Side-chain swaps in a minibinder against a bacterial DUF4180 protein

The target is a bacterial DUF4180 domain-containing protein.

Target sequence: MDRFDEIAGETVLFAAADGSPIAGPTDVADLIGEAFSREARTIVLPVARLDPRFLVLSSRIAGEVIQKFTNYGFRVVILGDVSTAAAGSEPLQAFIRESNRGEGLWFLDDEAGLRARLER

Starting binder: MSLFEELKEAFKEKRLEEFERLARELVKEGVDVDEILDFVEELIEAGIPPFSRAERMEFYSILFRIKREAEQ

Predicted complex (target, then binder):
Amino acid sequence: MDRFDEIAGETVLFAAADGSPIAGPTDVADLIGEAFSREARTIVLPVARLDPRFLVLSSRIAGEVIQKFTNYGFRVVILGDVSTAAAGSEPLQAFIRESNRGEGLWFLDDEAGLRARLER
Amino acid sequence: MSLFEELKEAFKEKRLEEFERLARELVKEGVDVDEILDFVEELIEAGIPPFSRAERMEFYSILFRIKREAEQ
């Protein structure tokens, strides 16, 4: 079940780890509606919820899904261990590094790290 | 100018209150909120004019609120 939490004065939507894999922008419509209903500014996608090809950049799945969220103005957080996918892909390593420097997309290991980042 | 054309101008000029009034009036006249959402998404993706993250959230929040009300 999806969960909301207040962190550093903002509402954060945590998508459930179980559920249909996110494989394209149509798969996130309900999350977007939920986020607006509770005025969340950040949407967290656990790695377990992602289609296996999501982090394969040539699939374009990540780009299309993230673009959908950012068009609405949300920050997206990919939460969990992506080290295996990143180790096999220098483009993904670079994408993670550059994304983490900004404010619109973060790759973070766990909720404690997210909380620390938002509270910083 | 049609009501929808007035809404498009209010959006491009970032007139938030007028946009909300026109959107609600269009929905009362039977326009599907998803048509308005499609237009807004298209314009934001084009980036002309550019919308900040805060501006995007403001306009989308209006439309999703109207959509929830219409589904009740």
């Amino acid at each position: 079940m999806d969960r909301f939490d207040e962190i550093a004065g903002e509402t954060v939507l945590f998508a459930a780890a179980d559920g249909s894999p996110i494989a394209g922008p149509t798969d996130v419509a309900d999350l977007i509606g939920e986020a607006f209903s509770r005025e969340a500014r950040t949407i967290v996608l656990p790695v377990a919820r992602l289609d296996p090809r999501f982090l394969v950049l040539s699939s374009r799945i990540a780009g299309e899904v993230i673009q959908k969220f950012t068009n609405y103005g949300f920050r997206v957080v990919i939460l969990g261990d992506v080290s295996t996918a990143a180790a096999g892909s220098e483009p993904l390593q670079a994408f993670i590094r550059e994304s983490n420097r900004g404010e619109g997309l973060w790759f973070l290991d766990d909720e404690a790290g997210l909380r620390a980042r938002l509270e910083r | 100018m049609s009501l929808f054309e007035e809404l498009k101008e209010a959006f491009k000029e970032k007139r938030l209150e007028e946009f909300e009034r026109l959107a609600r009036e269009l929905v009362k006249e039977g326009v599907d909120v998803d048509e308005i959402l499609d237009f807004v998404e298209e314009l934001i993706e084009a980036g002309i004019p550019p919308f900040s993250r805060a501006e995007r959230m403001e306009f989308y929040s209006i439309l999703f609120r109207i959509k929830r009300e219409a589904e009740q």

Nothing here is measured in a lab; every structure and every outcome is a computer prediction.

Should R53G, R56L and M57R be made together, recognition of the target is predicted to deteriorate sharply. All three lie on the binder's fourth helix. Arg53 hydrogen-bonds to the backbone of target Gly73 and Phe74, Arg56 bonds to that of Thr70, and Met57 rests against target Phe36, Arg41, Gly73 and Phe74. The mutant cannot be placed reliably on the target, and no single swap can be blamed. The starting binder remains the working design.

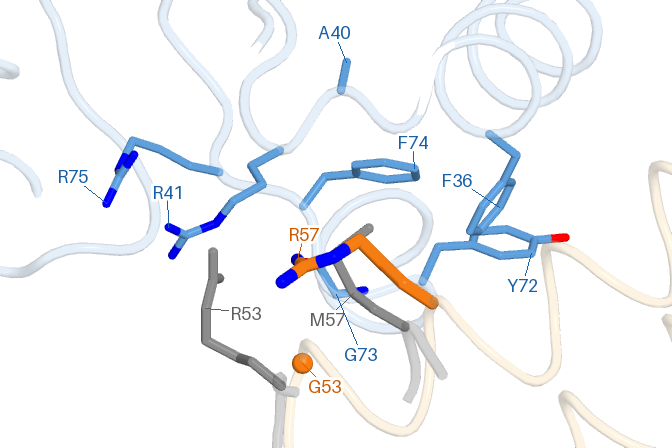
M57R and R53G near target Phe36, Arg41, Gly73 and Phe74, with old side chains gray, new ones orange and target residues blue. These views use one predicted model apiece and draw its polar contacts as dashes; the text goes by what most predictions agree on, which may be fewer bonds.

The R56I mutant's predicted grip is far looser than the working design's. Isoleucine has no polar group to replace arginine's hydrogen bond to target Thr70, and no dependable bound structure emerges. That bond may matter in this setting, and the swap is dropped.

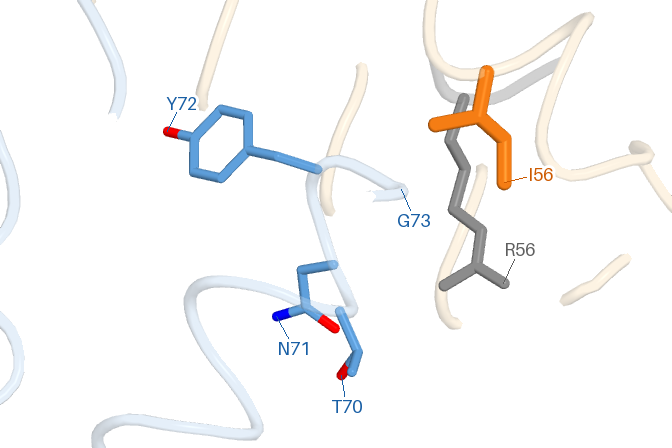
R56I beside target Thr70, Asn71, Tyr72 and Gly73.

The mutant combining E41R, R53E and R56M probably binds much less strongly. Binder Glu41, on the third helix, normally hydrogen-bonds to target Tyr72. These swaps reverse its charge and that of Arg53, while methionine removes the polar tip at position 56. With several changes and an uncertain binding position, the causes cannot be separated, and none of the swaps is kept.

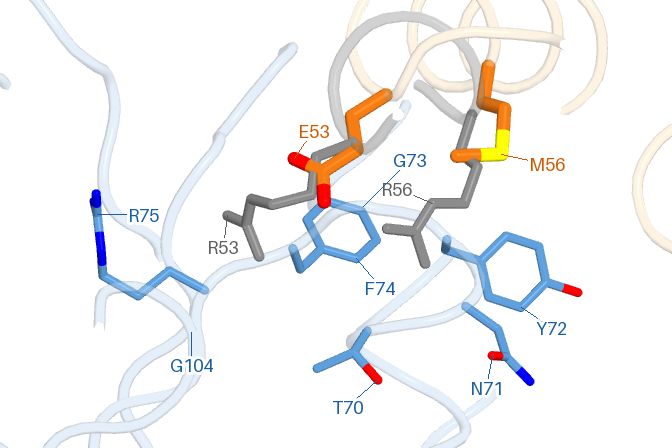
R53E and R56M near target Thr70, Gly73, Phe74 and Arg75.

If R53H is applied, binding is expected to go down steeply. Binder Arg53 reaches the backbone of the target's Gly73–Phe74 loop and lies against Arg75. Histidine's shorter, stiffer side chain may fit that spot poorly, though the mutant's placement is too doubtful to show how. Arginine stays.

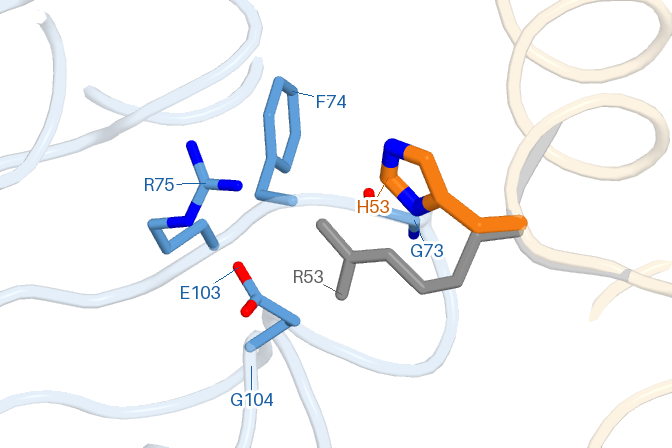
R53H, laid onto the earlier design's pose, near target Gly73, Phe74 and Arg75.

With R56K, F64M and R68E in place, the binder is predicted to bind worse. Lysine keeps the charge at position 56 but loses arginine's broad bonding tip. Methionine replaces the ring that sits against target Ile32, Phe36 and Tyr72, and glutamate reverses the charge of binder Arg68, which touches target Ser37. Any of these could contribute, since no trustworthy complex is obtained, and all are discarded.

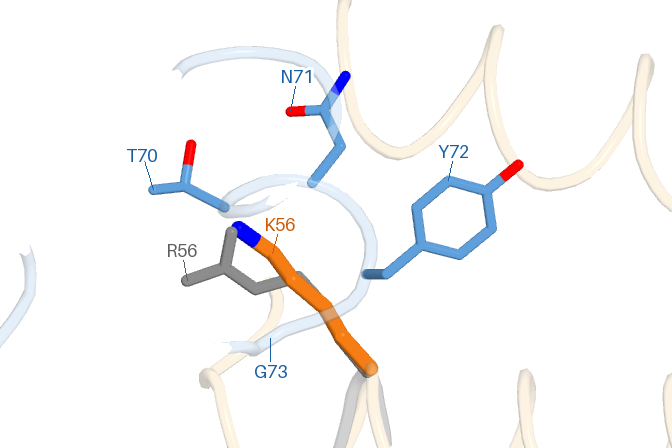
R56K, laid onto the earlier design's pose, beside target Thr70, Asn71, Tyr72 and Gly73.

The computed binding call for E41I, I44K and R56Y is a large loss. The binder gives up the groups that bond to target Tyr72 and Thr70, and gains a charge where Ile44 only grazes target Asn71. Where the new side chains would settle is unclear, and the working design is unchanged.

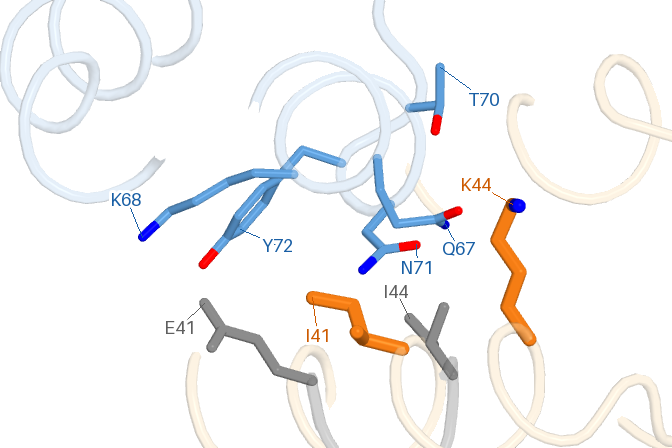
E41I and I44K near target Lys68, Asn71 and Tyr72.

Should R56L be made alone, recognition is expected to deteriorate. Like isoleucine, leucine cannot hydrogen-bond to target Thr70, and the binding position is again unresolved. The predicted loss is smaller than with isoleucine, for reasons the contacts do not reveal. Leucine is not adopted.

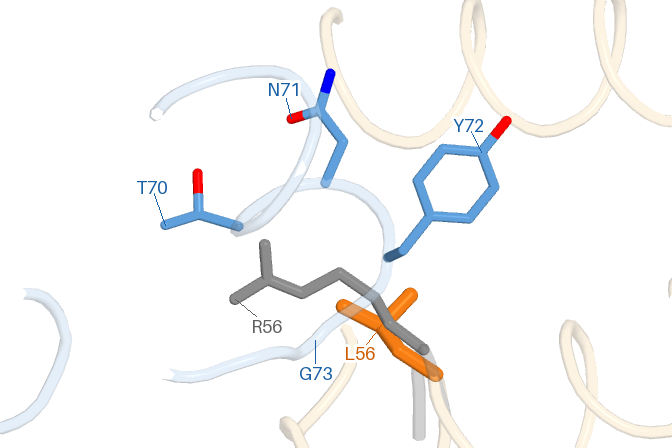
R56L beside target Thr70, Asn71, Tyr72 and Gly73.

The R53I mutant's modelled grip is much looser than before. A branched hydrocarbon replaces the flexible arginine that bonds to the target's Gly73–Phe74 loop. As with histidine, bulk close to the binder's backbone may be awkward here, but there is no reliable complex to confirm it. The swap is set aside.

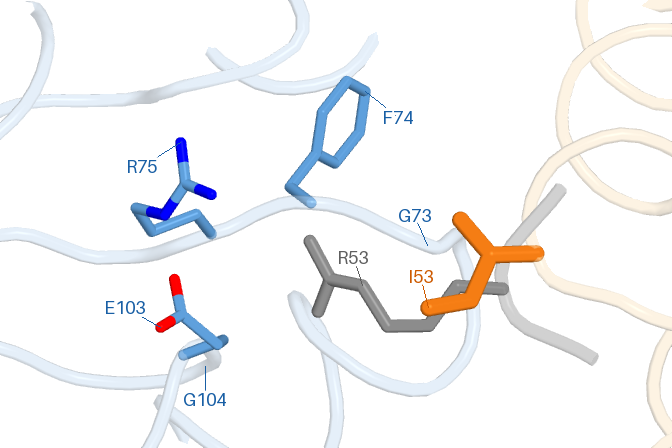
R53I near target Gly73, Phe74, Arg75 and Glu103.

The R56D mutant probably binds far less strongly, and it finds no convincing position on the target. Target Thr70 lies near the end of a helix, where backbone carbonyl oxygens tend to welcome a positive hydrogen-bond donor. Short, negative aspartate plausibly offers neither that nor a useful nonpolar surface, so Arg56 is retained.

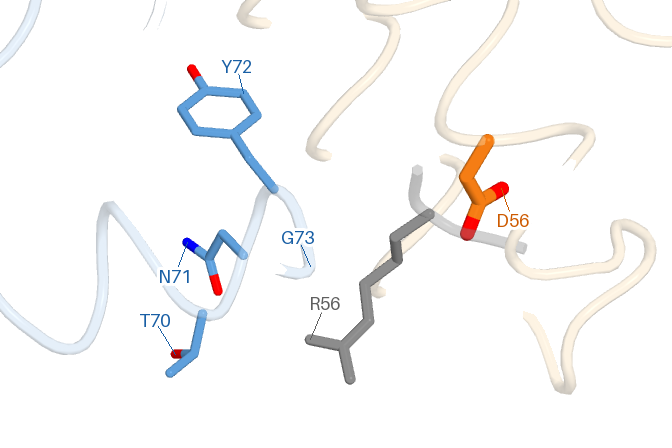
R56D beside target Thr70, Asn71, Tyr72 and Gly73.

If E41D is applied, predicted binding goes down. Aspartate keeps the charge of binder Glu41 but is one carbon shorter, which may leave target Tyr72 out of reach. The mutant's structure with the target is uncertain, so this is only an inference. Glutamate stays.

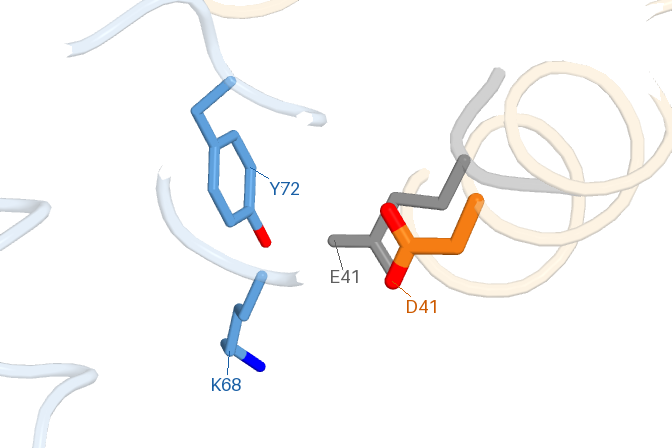
E41D near target Lys68 and Tyr72.

With I44V, R53A and R56I together, the binder is predicted to bind about the same. Val44 now sits against target Asn71, Ala53 against Gly73 and Ile56 against Tyr72. Both arginines' backbone hydrogen bonds are gone, as is the bond from binder Glu41 to Tyr72. R56I alone is predicted to be very costly, so one or both companions evidently offset it, perhaps by letting the helices settle differently. Those arginine bonds are thus dispensable in some settings. Without a gain, the mutant is not carried forward.

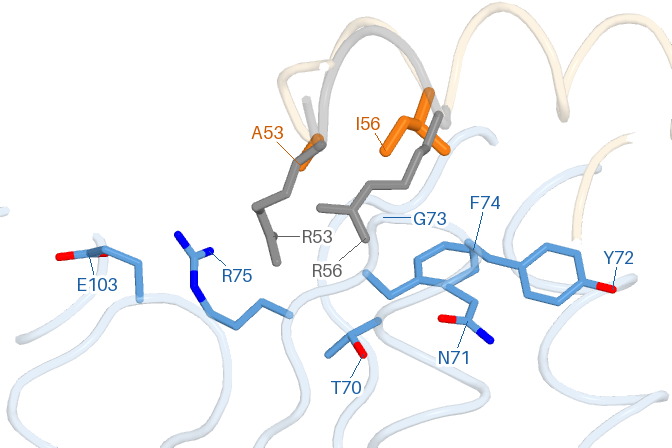
R53A and R56I near target Thr70, Tyr72, Gly73 and Arg75.

The computed binding call for Y60N is a large gain. On the binder's fourth helix, Asn60 touches target Phe36 and Tyr72 just as tyrosine does, so the visible changes lie elsewhere. Binder Glu41 moves its hydrogen bond from Tyr72 to Asn71, both Glu41 and Glu45 now press against Asn71, and Arg53 loses its bond to the Gly73 backbone. A smaller side chain may let the binder seat more comfortably against the two target rings. This mutant becomes the working design.

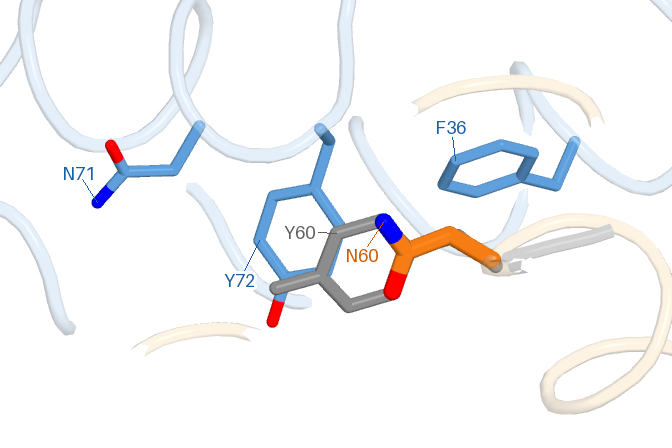
Y60N with target Phe36, Asn71 and Tyr72.

Should L37I, R56I and M57R be added, recognition is predicted to improve. Binder Ile37 rests on target Tyr72, which leucine only brushes. Ile56 trades arginine's Thr70 bond and Asn71 contact for contact with Tyr72, while still touching Gly73. Arg57 keeps methionine's contacts with target Arg41, Gly73 and Phe74, adds Phe36, and hydrogen-bonds to the Gly73 backbone, although its charge comes close to the like charge of Arg41.

Elsewhere, binder Glu41 regains its bond to Tyr72 and lies against that residue, while binder Ser61 draws away from Phe36. Fuller enclosure of Tyr72 and the new backbone bond plausibly outweigh the repulsion, but the credit belongs to the group. All three swaps join Y60N in the working design.

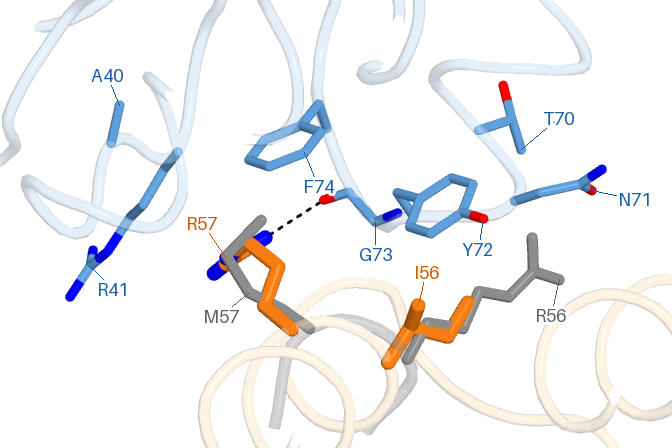
M57R and R56I near target Arg41, Thr70, Tyr72, Gly73 and Phe74.

The E55D mutant's predicted grip is looser than the working design's. Neither side chain at this fourth-helix position makes lasting contact with the target, so the contacts do not explain the loss. Aspartate generally suits helices less well than glutamate, which may unsettle the neighbouring interface residues. Glu55 is kept.

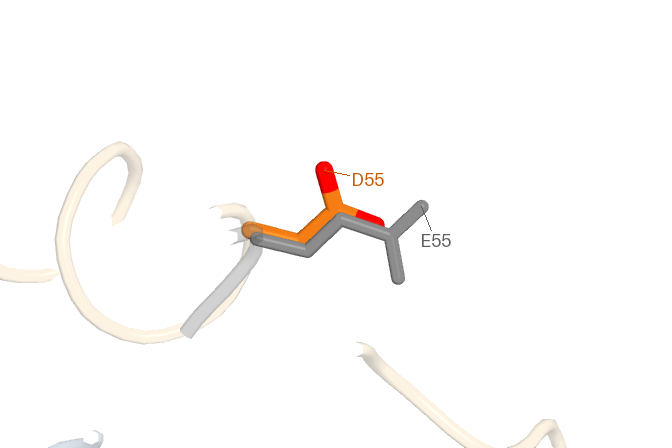
E55D, with no target residue close enough to be drawn.

The mutant carrying I37L, S61T and F64Y probably binds much less strongly. Restoring binder Leu37 leaves only a glancing touch on target Tyr72, and Thr61 merely skims target Phe36 and Glu39. Binder Tyr64 keeps phenylalanine's contacts with Gly33, Phe36 and Tyr72 but loses Ile32, perhaps because a hydroxyl suits that nonpolar patch poorly. Thinner packing at either 37 or 64 could contribute, and the set is rejected.

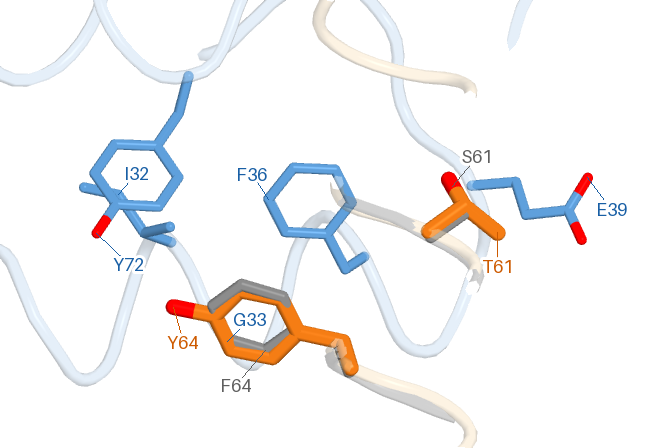
F64Y and S61T near target Ile32, Phe36, Glu39 and Tyr72.

If S61G is applied, binding is expected to stay roughly flat. Serine and glycine at this binder position both make only slight contact with target Phe36, so the hydroxyl seems to add little. The working design keeps serine.

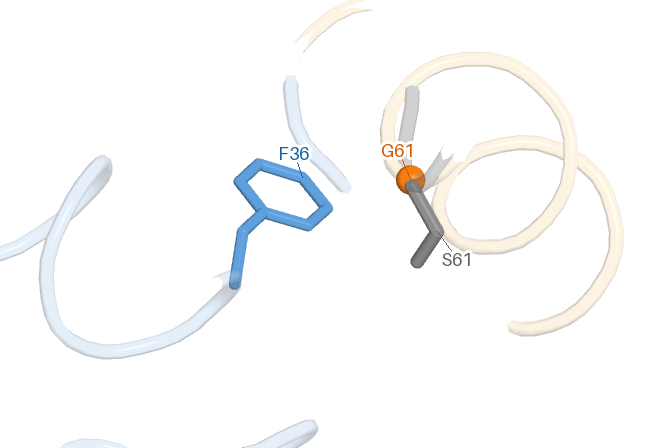
S61G beside target Phe36.

With I37W, E45Y and S61W in place, the binder is predicted to bind far worse. Large rings replace Ile37 against target Tyr72, Glu45 with its hydrogen bond to target Asn71, and little Ser61 beside Phe36. Crowding and the loss of that glutamate are both plausible causes, but the complex is too uncertain to tell. None of these swaps is taken up.

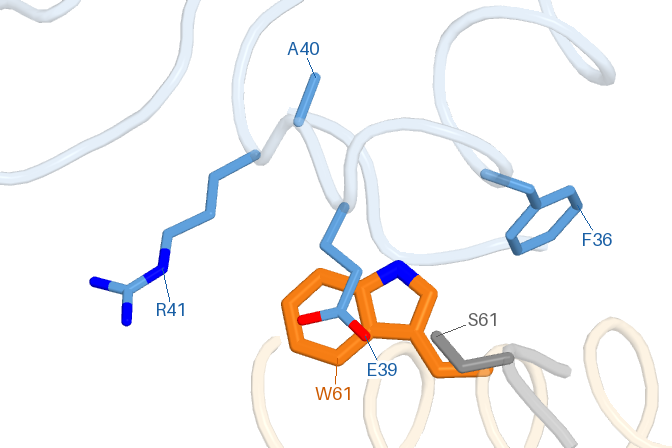
S61W near target Phe36, Glu39, Ala40 and Arg41.

The computed binding call for R53A is essentially no change. In the working design, binder Arg53 no longer makes backbone hydrogen bonds and simply lies against target Gly73 and Glu103. Alanine keeps the Gly73 contact, suggesting that the rest of the side chain now contributes little. The working design stays as it is.

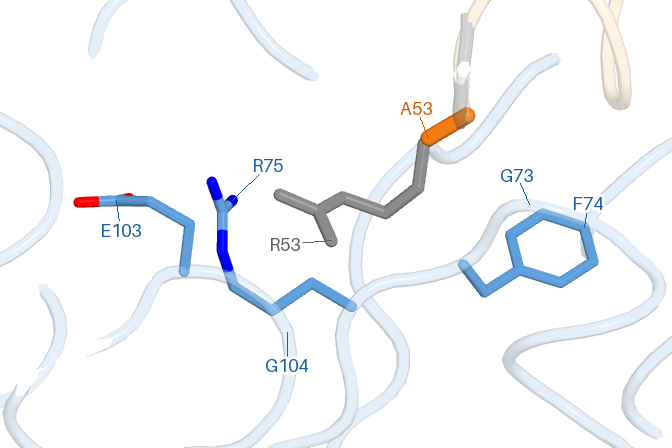
R53A near target Gly73, Arg75 and Glu103.

The best design overall carries L37I, R56I, M57R and Y60N. It is predicted to bind far better than the starting binder, and its interface is modelled with confidence.

Final binder: MSLFEELKEAFKEKRLEEFERLARELVKEGVDVDEIIDFVEELIEAGIPPFSRAEIREFNSILFRIKREAEQ

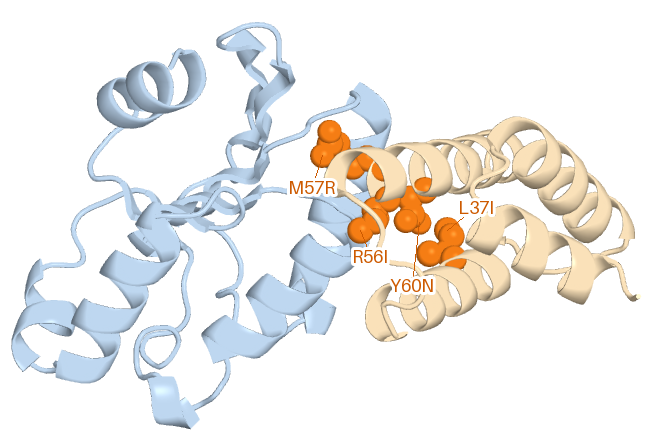
The whole final complex, with the target pale blue, the binder pale orange and the side chains that differ from the start as orange spheres.

The predictions favor a binder that surrounds target Tyr72 and covers Phe36. Isoleucines at binder positions 37 and 56 flank Tyr72, while Phe64 spans both rings and reaches Ile32 and Gly33. Position 60 does much better with compact asparagine than with tyrosine, the one gain traced to a single swap.

Around this core, the predictions favor polar side chains with enough reach. Binder Glu41 hydrogen-bonds to target Asn71 and Tyr72 and forms a salt bridge with target Lys68, and binder Glu45 also bonds to Asn71. Binder Arg57 bonds to the Gly73 backbone, although it and the two isoleucines are supported only as a set. Position 53 accepts alanine as well as arginine in the final design, and position 61 can be serine or glycine.

The predictions argue against aspartate at binder positions 41, 55 and 56, histidine or isoleucine at 53, and adding large rings at 37, 45 and 61 together. They also warn against replacing Arg56 in isolation in the starting binder: isoleucine there is strongly disfavored alone, yet in the right company it belongs to the design with the best predicted binding.